Designing a minibinder against a pectinesterase inhibitor domain

The chemical problem at this site was how to cover a largely helical surface where greasy side chains sat among charged groups and exposed backbone. Burying nonpolar surface generally favors association, but polar groups stripped of water need new partners. The target was a pectinesterase inhibitor domain-containing protein from a flowering plant (Mesangiospermae), and the binder was a three-helix protein of 65 residues.

Target sequence: MVKVGISNATATNSYLSSQILSATNDTLMKKVMKECADKYASANDALKNSFQDLSAELYDYAYMHVMAAADYPNACHNAFKRYPGLVYPQELADRESGLKHICDVVLGIIDAIGF

Starting binder sequence: MSRFSREIRRALMRLLLGPEDDEEIARYLEKAIKLLKDDPNSDFVKRLAKRLEKAKKEIEKIIRQ

Folding the sequences together gives this model.
């Protein structure tokens, strides 16, 4: 499951990068999408850290890293909310929901085996 | 010490750190779900099994895409 989360965060970062390249004259959309790409890169890094923590049986650290990974998508969504004229894309909303769900499952499993 | 049998704990760890292949992770989910359903000790176990069922369905959607 952790590797599925890593792949989801990587794929979402790639989606955002492609949207940035295809954006025409909307410099504000590009700026916010770049901020989101950075947040999903941070989520990817947090999940990679949790994989190392779990491999070392450090369940408290793993739990904290997965919680952080689940929160980075919120930071992306909030970046869109700063600008009322920007529409939060449905594709991005679906990807946000998918990553949070993966993280919720991972947190439930860590709680079951580690505590 | 253990809330679960050794077999269930081993299956959950394999699911957690398991393969990067979506088809393999779906098989691991199915196995973990079966083990949890055969050990109905508490509402916690039932809720975990439901979360895993939902995850299995999402992974199967990704495989079909």
């Amino acid at each position: 499951m952790v590797k599925v989360g890593i792949s989801n965060a990587t794929a979402t970062n790639s989606y955002l990068s492609s949207q940035i390249l295809s954006a025409t004259n909307d410099t504000l959309m590009k700026k916010v999408m770049k901020e989101c790409a950075d947040k999903y890169a941070s989520a990817n890094d947090a999940l990679k850290n949790s994989f190392q923590d779990l491999s070392a049986e450090l369940y408290d650290y793993a739990y904290m890293h997965v919680m952080a990974a689940a929160d980075y998508p919120n930071a992306c969504h909030n970046a869109f909310k700063r600008y009322p004229g920007l529409v939060y894309p449905q594709e991005l909303a679906d990807r946000e929901s998918g990553l949070k769900h993966i993280c919720d499952v991972v947190l439930g499993i860590i709680d079951a085996i580690g505590f | 010490m253990s809330r679960f049998s050794r077999e269930i704990r081993r299956a959950l760890m394999r699911l957690l750190l398991g393969p990067e292949d979506d088809e393999e992770i779906a098989r691991y989910l199915e196995k973990a779900i079966k083990l949890l359903k055969d050990d109905p000790n508490s509402d916690f176990v039932k809720r975990l099994a439901k979360r895993l069922e939902k995850a299995k369905k999402e992974i199967e959607k990704i495989i079909r895409q």

In the starting model, binder helix 1 laid L12, M13, L15, L16 and L17 across a patch that included target F51, L54, Y59, I109 and I113. Binder helix 3 ran along the target from H101 to A112. Each step mutated the best design so far. All structures, and every gain, loss or neutral effect described here, were computational estimates rather than measurements.

1. The bottom line on L17Y with I25Y was much poorer predicted binding. Binder L17 had rested against target F51 and L54, and binder I25, in helix 2, against target M1 and V4. The variant could not be placed reliably on the target. Tyrosine may have been too bulky or polar at either position, and neither mutation was kept.

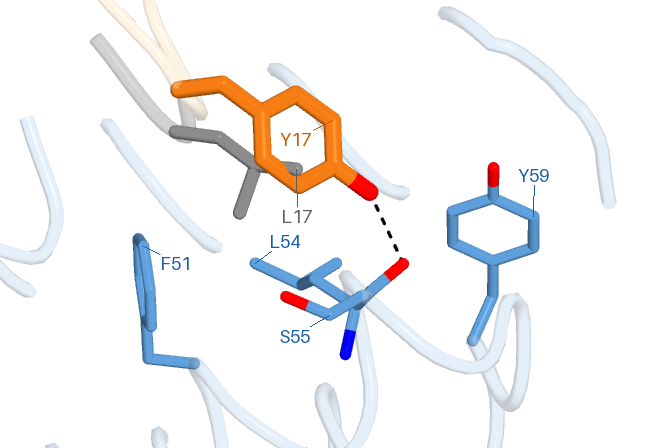
Binder L17Y beside target F51, L54, S55 and Y59, with the old side chain in gray, the new one in orange and target residues in blue. Here and below, any dashes link polar atoms that lie close in one sampled model; a bond that most other predictions lack is treated as absent in the text.

2. The L16Y variant's predicted affinity sank far below that of the starting design. Binder L16, in helix 1, had nestled among target V2, L54, V106, I109 and I110, while its backbone hydrogen-bonded to that of target M1 and V2. No trustworthy arrangement emerged with tyrosine, suggesting that this nonpolar pocket could not accommodate a larger ring tipped with a hydroxyl. Leucine stayed.

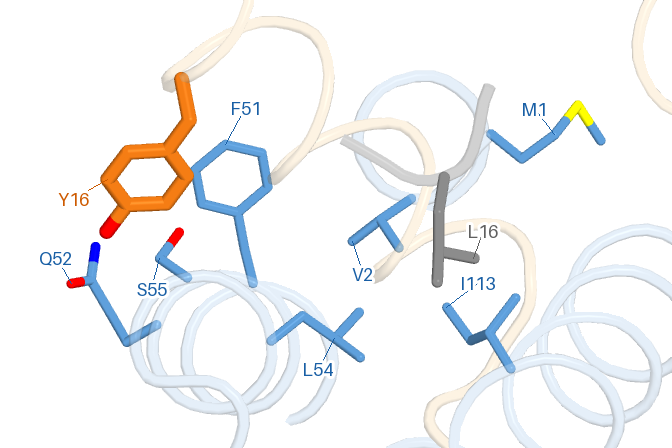
Binder L16Y, laid onto the earlier design's pose, with target M1, V2, F51, L54 and I113.

3. When R3M and P19R were introduced into the binder, binding was predicted to weaken. Both positions lay in loops: R3 had no consistent target partner, and P19 only grazed target K3. The variant's placement was uncertain, so contacts did not explain the loss. Removing a rigid proline or adding positive charge near target K3 might have contributed. Both mutations were dropped.

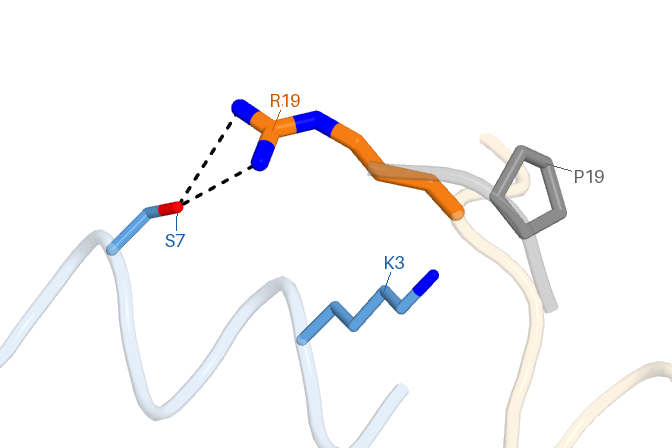
Binder P19R near target K3 and S7.

4. In summary, M13R with K54R was predicted to be a neutral change. In helix 1, binder M13 had touched target Y59 and I113, whereas arginine hydrogen-bonded to target Y59 and the backbone of target L54. In helix 3, binder position 54 leaned on target H101 with either side chain. Elsewhere, binder R9 and L48 gained contacts, while binder I25 lost target M1. Gains and losses may have cancelled, and the starting design was retained.

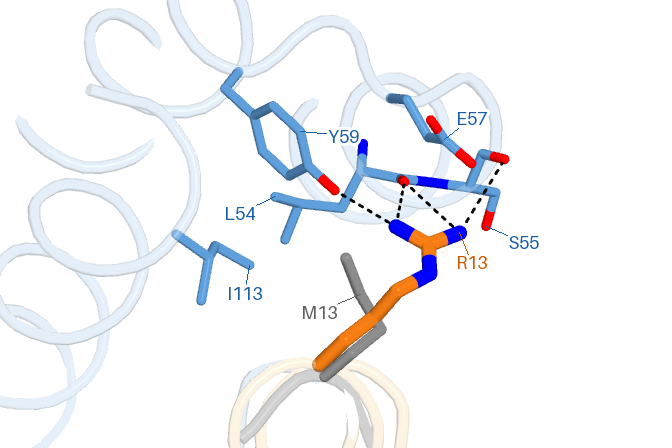
Binder M13R with target L54, S55, E57, Y59 and I113.

5. The bottom line on F44Y was essentially unchanged predicted binding. In helix 3, the new tyrosine preserved the contact with target A112 and added hydrogen bonds to target D111 and the A112 backbone. Meanwhile, binder L16 and I25 lost their packing against target V2 and M1, respectively. The new bonds may only have repaid the cost of displacing water. The mutation was not carried forward.

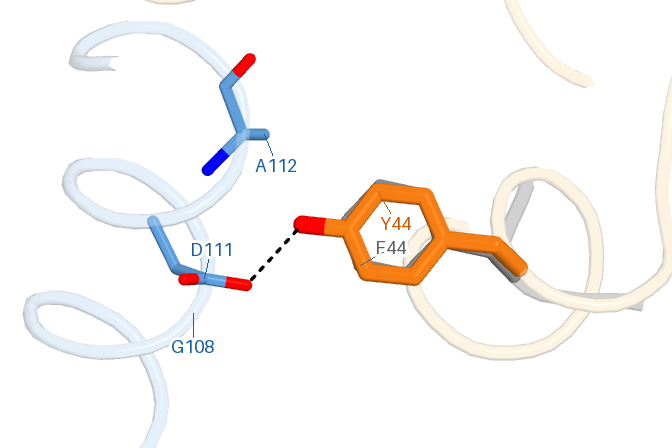
Binder F44Y with target G108, D111 and A112.

6. The L16R variant's computed affinity fell far below that of the best design so far. Leucine had filled the pocket around target L54, V106 and I110, but arginine gave no dependable model of the complex. As with tyrosine, a larger and more polar side chain seemed a poor match, here with the added cost of burying a charge. It was discarded.

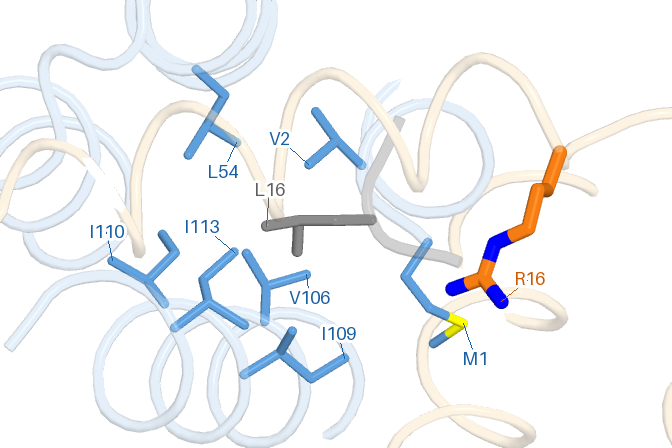
Binder L16R, laid onto the earlier design's pose, with target V2, L54, V106, I109 and I110.

7. With M13I and L15H introduced into binder helix 1, binding was expected to weaken. M13 had lain against target Y59 and I113, and L15 against target M1 and I109, with a backbone hydrogen bond to M1. The new contacts could not be established. Polar histidine may have suited those greasy neighbors poorly, or isoleucine may have lacked methionine's reach. Neither was kept.

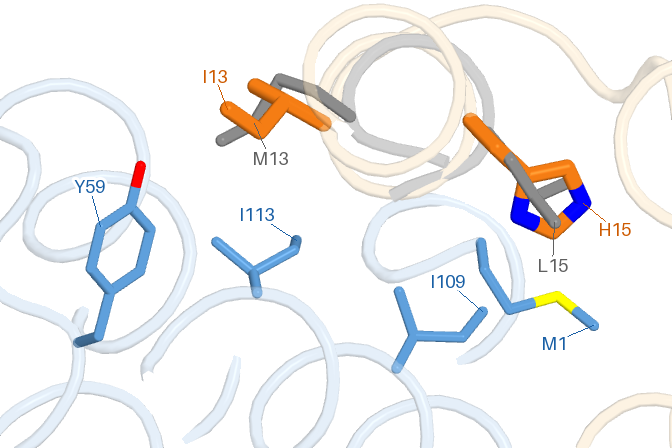
Binder L15H and M13I with target M1, Y59, I109 and I113.

8. In summary, L16W with I59V was a large predicted setback. Binder I59 had only brushed target V4, whereas binder L16 had occupied the nonpolar pocket, and the variant found no convincing position on the target. Although the mutations were not separated, tryptophan was the likelier cause, since tyrosine and arginine were also larger than leucine and had fared as badly. The pair was rejected.

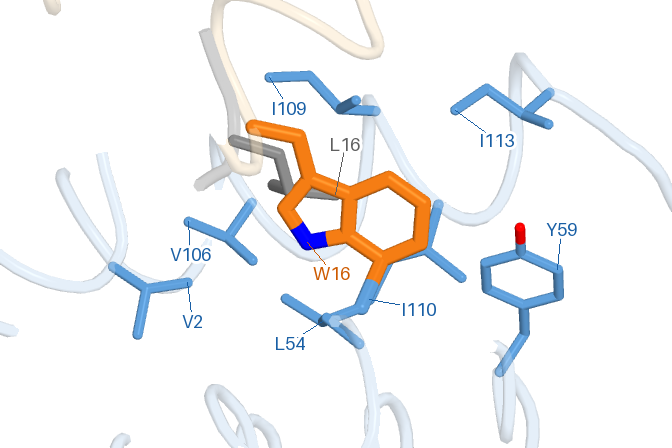
Binder L16W among target V2, L54, Y59, V106, I109, I110 and I113.

9. The bottom line on L15V with K54R was improved predicted binding. Like leucine, binder V15 touched target M1 and I109 and hydrogen-bonded to M1 through its backbone. Binder R54 stayed against target H101. Binder L48 gained contact with target I109, while binder L16 stopped packing against target V2. A small repacking may have helped, but the contacts did not single out either mutation. Both were carried forward.

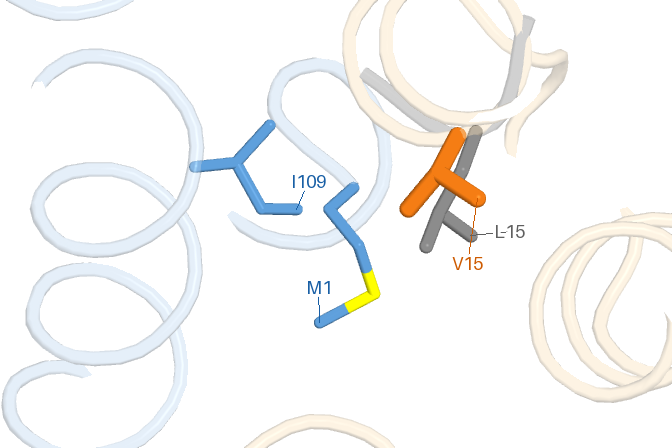
Binder L15V with target M1 and I109.

10. The predicted affinity of the variant with M13R and R51M rose above that of the best design so far. Binder position 13 exchanged its contact with target I113 for one with E57, plus hydrogen bonds to target Y59 and the L54 backbone. In helix 3, binder position 51 gave up a salt bridge to target D104 and settled against target V105 and G108. Glycine leaves room on a helix surface that flexible methionine could plausibly fill. The neutral result with M13R in step 4 hinted that R51M mattered, but the backgrounds differed. Both mutations were kept.

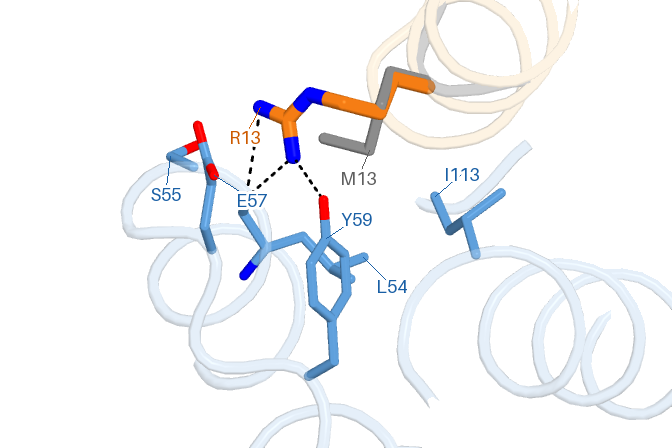
Binder M13R alongside target L54, S55, E57, Y59 and I113.

11. When V15L and K31E were introduced, predicted binding stayed about the same. The restored binder L15 made the same contacts with target M1 and I109 as valine, and binder position 31, in helix 2, had no lasting target contact in either form. Binder L16 and L48 gained contacts, while binder I25 and I59 lost target M1. Position 15 therefore appeared to accept either aliphatic residue. The design kept V15 and K31.

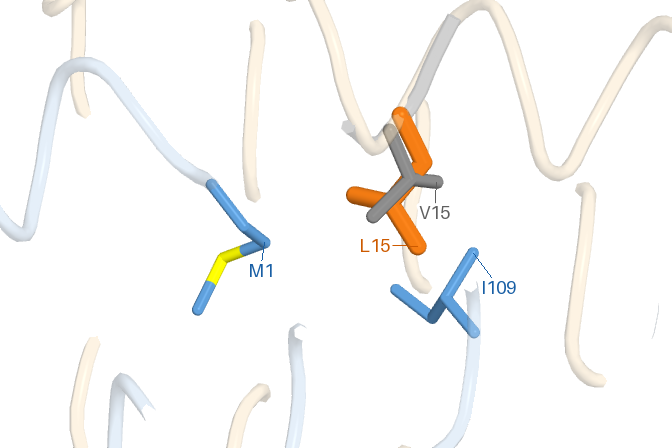
Binder V15L with target M1 and I109.

12. In summary, R9K with L52F was a severe predicted setback. In helix 1, binder K9 still touched target I113 but lacked arginine's hydrogen bond to its backbone. In helix 3, binder F52 kept leucine's contact with target I109 and added V105, yet binder L12 and L48 both lost I109. The ring may have wedged its neighbors away, although the missing hydrogen bond could also have mattered. Both mutations were discarded.

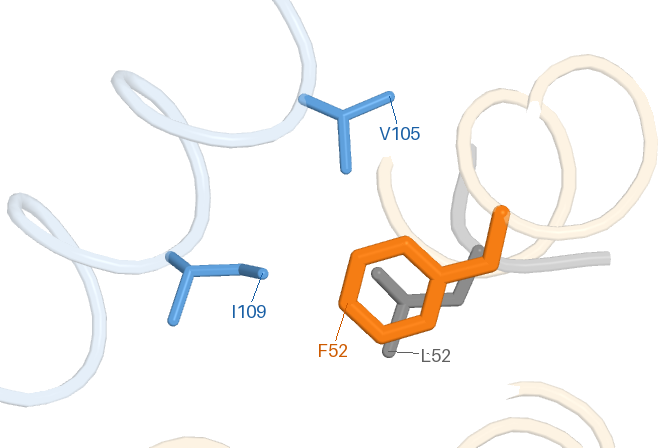
Binder L52F with target V105 and I109.

13. The bottom line on E20K was poorer predicted binding. This binder loop position lay against target K3 before and after the mutation. Reversing its charge put one lysine beside another, so repulsion in place of attraction was the likely explanation. Glutamate was retained.

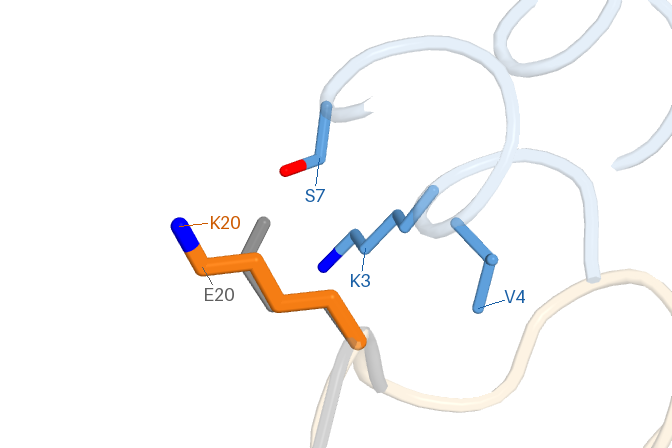
Binder E20K near target K3, V4 and S7.

14. The F44A variant's modelled affinity climbed above that of the best design so far. Binder F44 had touched target A112, whereas alanine made no persistent target contact. Binder R3 gained a hydrogen bond to the backbone of target D111, and binder I59 lost target M1. Removing the ring may have let the binder's N-terminal loop approach, which swapping one ring for another in step 5 would not have allowed. This single mutation was carried forward.

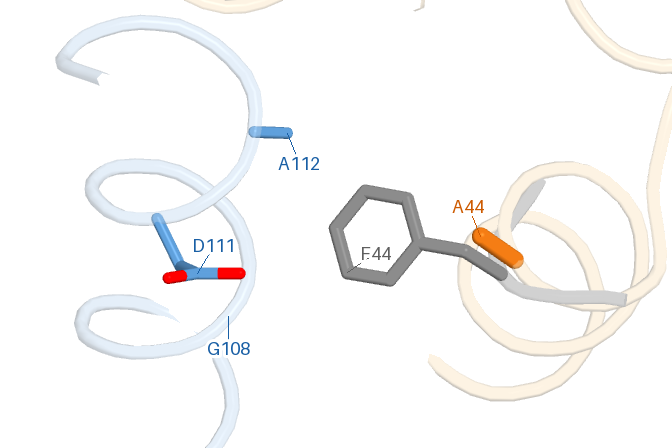
Binder F44A with target G108, D111 and A112.

15. Introducing D38A and M51V was predicted to weaken binding. Binder position 38, in helix 2, had no regular target partner either way. Binder V51 held on to target V105 but lost methionine's contact with G108. Valine's shorter reach and lower helix preference were plausible causes, though an effect of D38A on the fold could not be excluded. Neither was adopted.

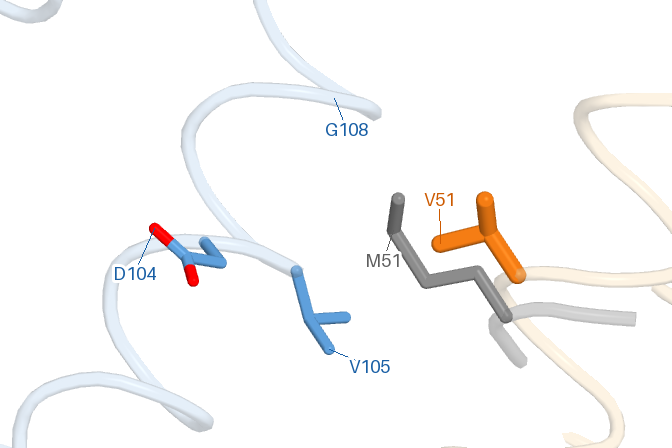
Binder M51V with target D104, V105 and G108.

16. In summary, R13V with E58L was a predicted setback. Binder R13 had touched target E57 and hydrogen-bonded to target Y59 and the backbone of L54 and S55, while valine scarcely reached target Y59 and I113. In helix 3, binder L58 pressed against target H101 and I102, where glutamate had only skimmed H101. Binder I59 also gained target M1 and V4. The added packing apparently did not offset the losses at position 13, and the pair was dropped.

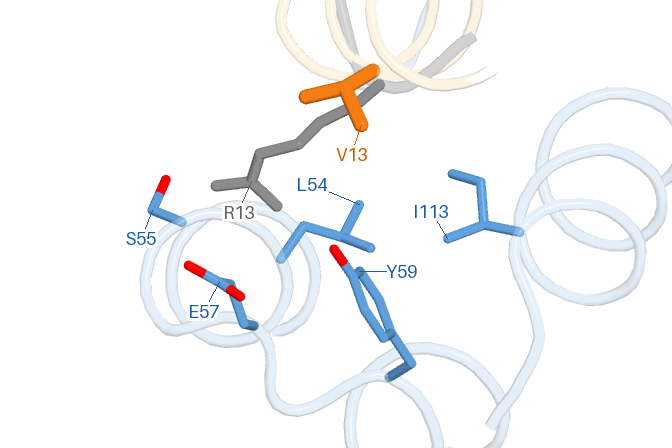
Binder R13V with target L54, S55, E57, Y59 and I113.

17. The bottom line on R13Y with G18E was stronger predicted binding. Binder Y13 lost the hydrogen bond to target Y59 but preserved those to the L54 and S55 backbone, and it lay against target L54, E57, Y59 and I113. Tyrosine thus seemed to combine methionine's packing with arginine's polar reach. Binder E18, in helix 1, only grazed target K3, much as glycine had, but binder E20 now formed a salt bridge with that lysine. Binder I25 and L48 gained target V4 and A112, respectively, while binder V15 stopped packing against target M1. Neither mutation could be credited alone, and both were kept.

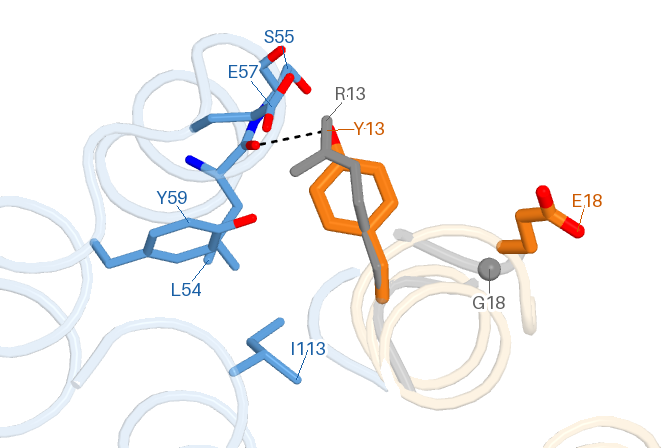
Binder R13Y and G18E with target L54, S55, E57, Y59 and I113.

The design from step 17 was the best overall. It differed from the start by M13Y, L15V, G18E, F44A, R51M and K54R, and was predicted to bind far better, with a confidently modelled interface.

Final binder sequence: MSRFSREIRRALYRVLLEPEDDEEIARYLEKAIKLLKDDPNSDAVKRLAKMLERAKKEIEKIIRQ

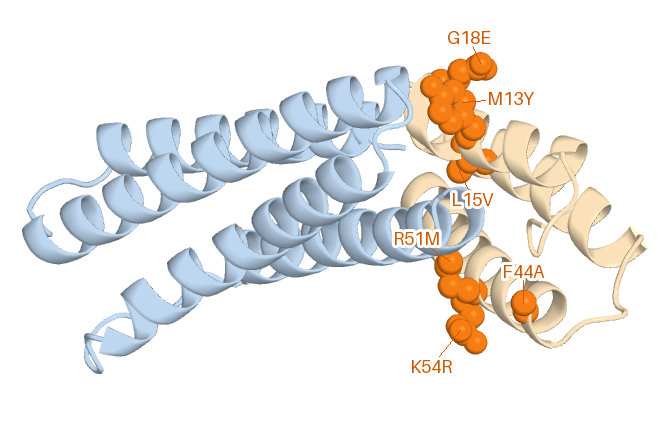
The whole final complex, with the target in pale blue, the binder in pale orange and side chains that differ from the start as orange spheres.

The predictions favored a closely fitted aliphatic core. Binder L16 sat among target L54, V106, I109 and I110, supported by binder L12, L17, I25 and L52 and by valine or leucine at position 15. The backbone of binder positions 15 and 16 held the target's N-terminus. Around that core, the preferred designs had a long side chain with a hydrogen-bond donor at binder position 13, tyrosine in the best case, and methionine at 51 to span target V105 and G108. They also favored a small residue at binder position 44 and an acidic one at 20 beside target K3, while binder R3 ended up paired with target D111.

The clearest things to avoid, by these predictions, were larger side chains at binder position 16 and positive charge at 20. Paired mutations also cast doubt on aromatic rings at binder positions 15, 17, 25 and 52, on beta-branched residues at 13 and 51, and on replacing R3, R9 or P19. Extra hydrogen bonds or packing contacts did not reliably improve predicted binding, and their value seemed to depend on how well the neighboring residues still fitted.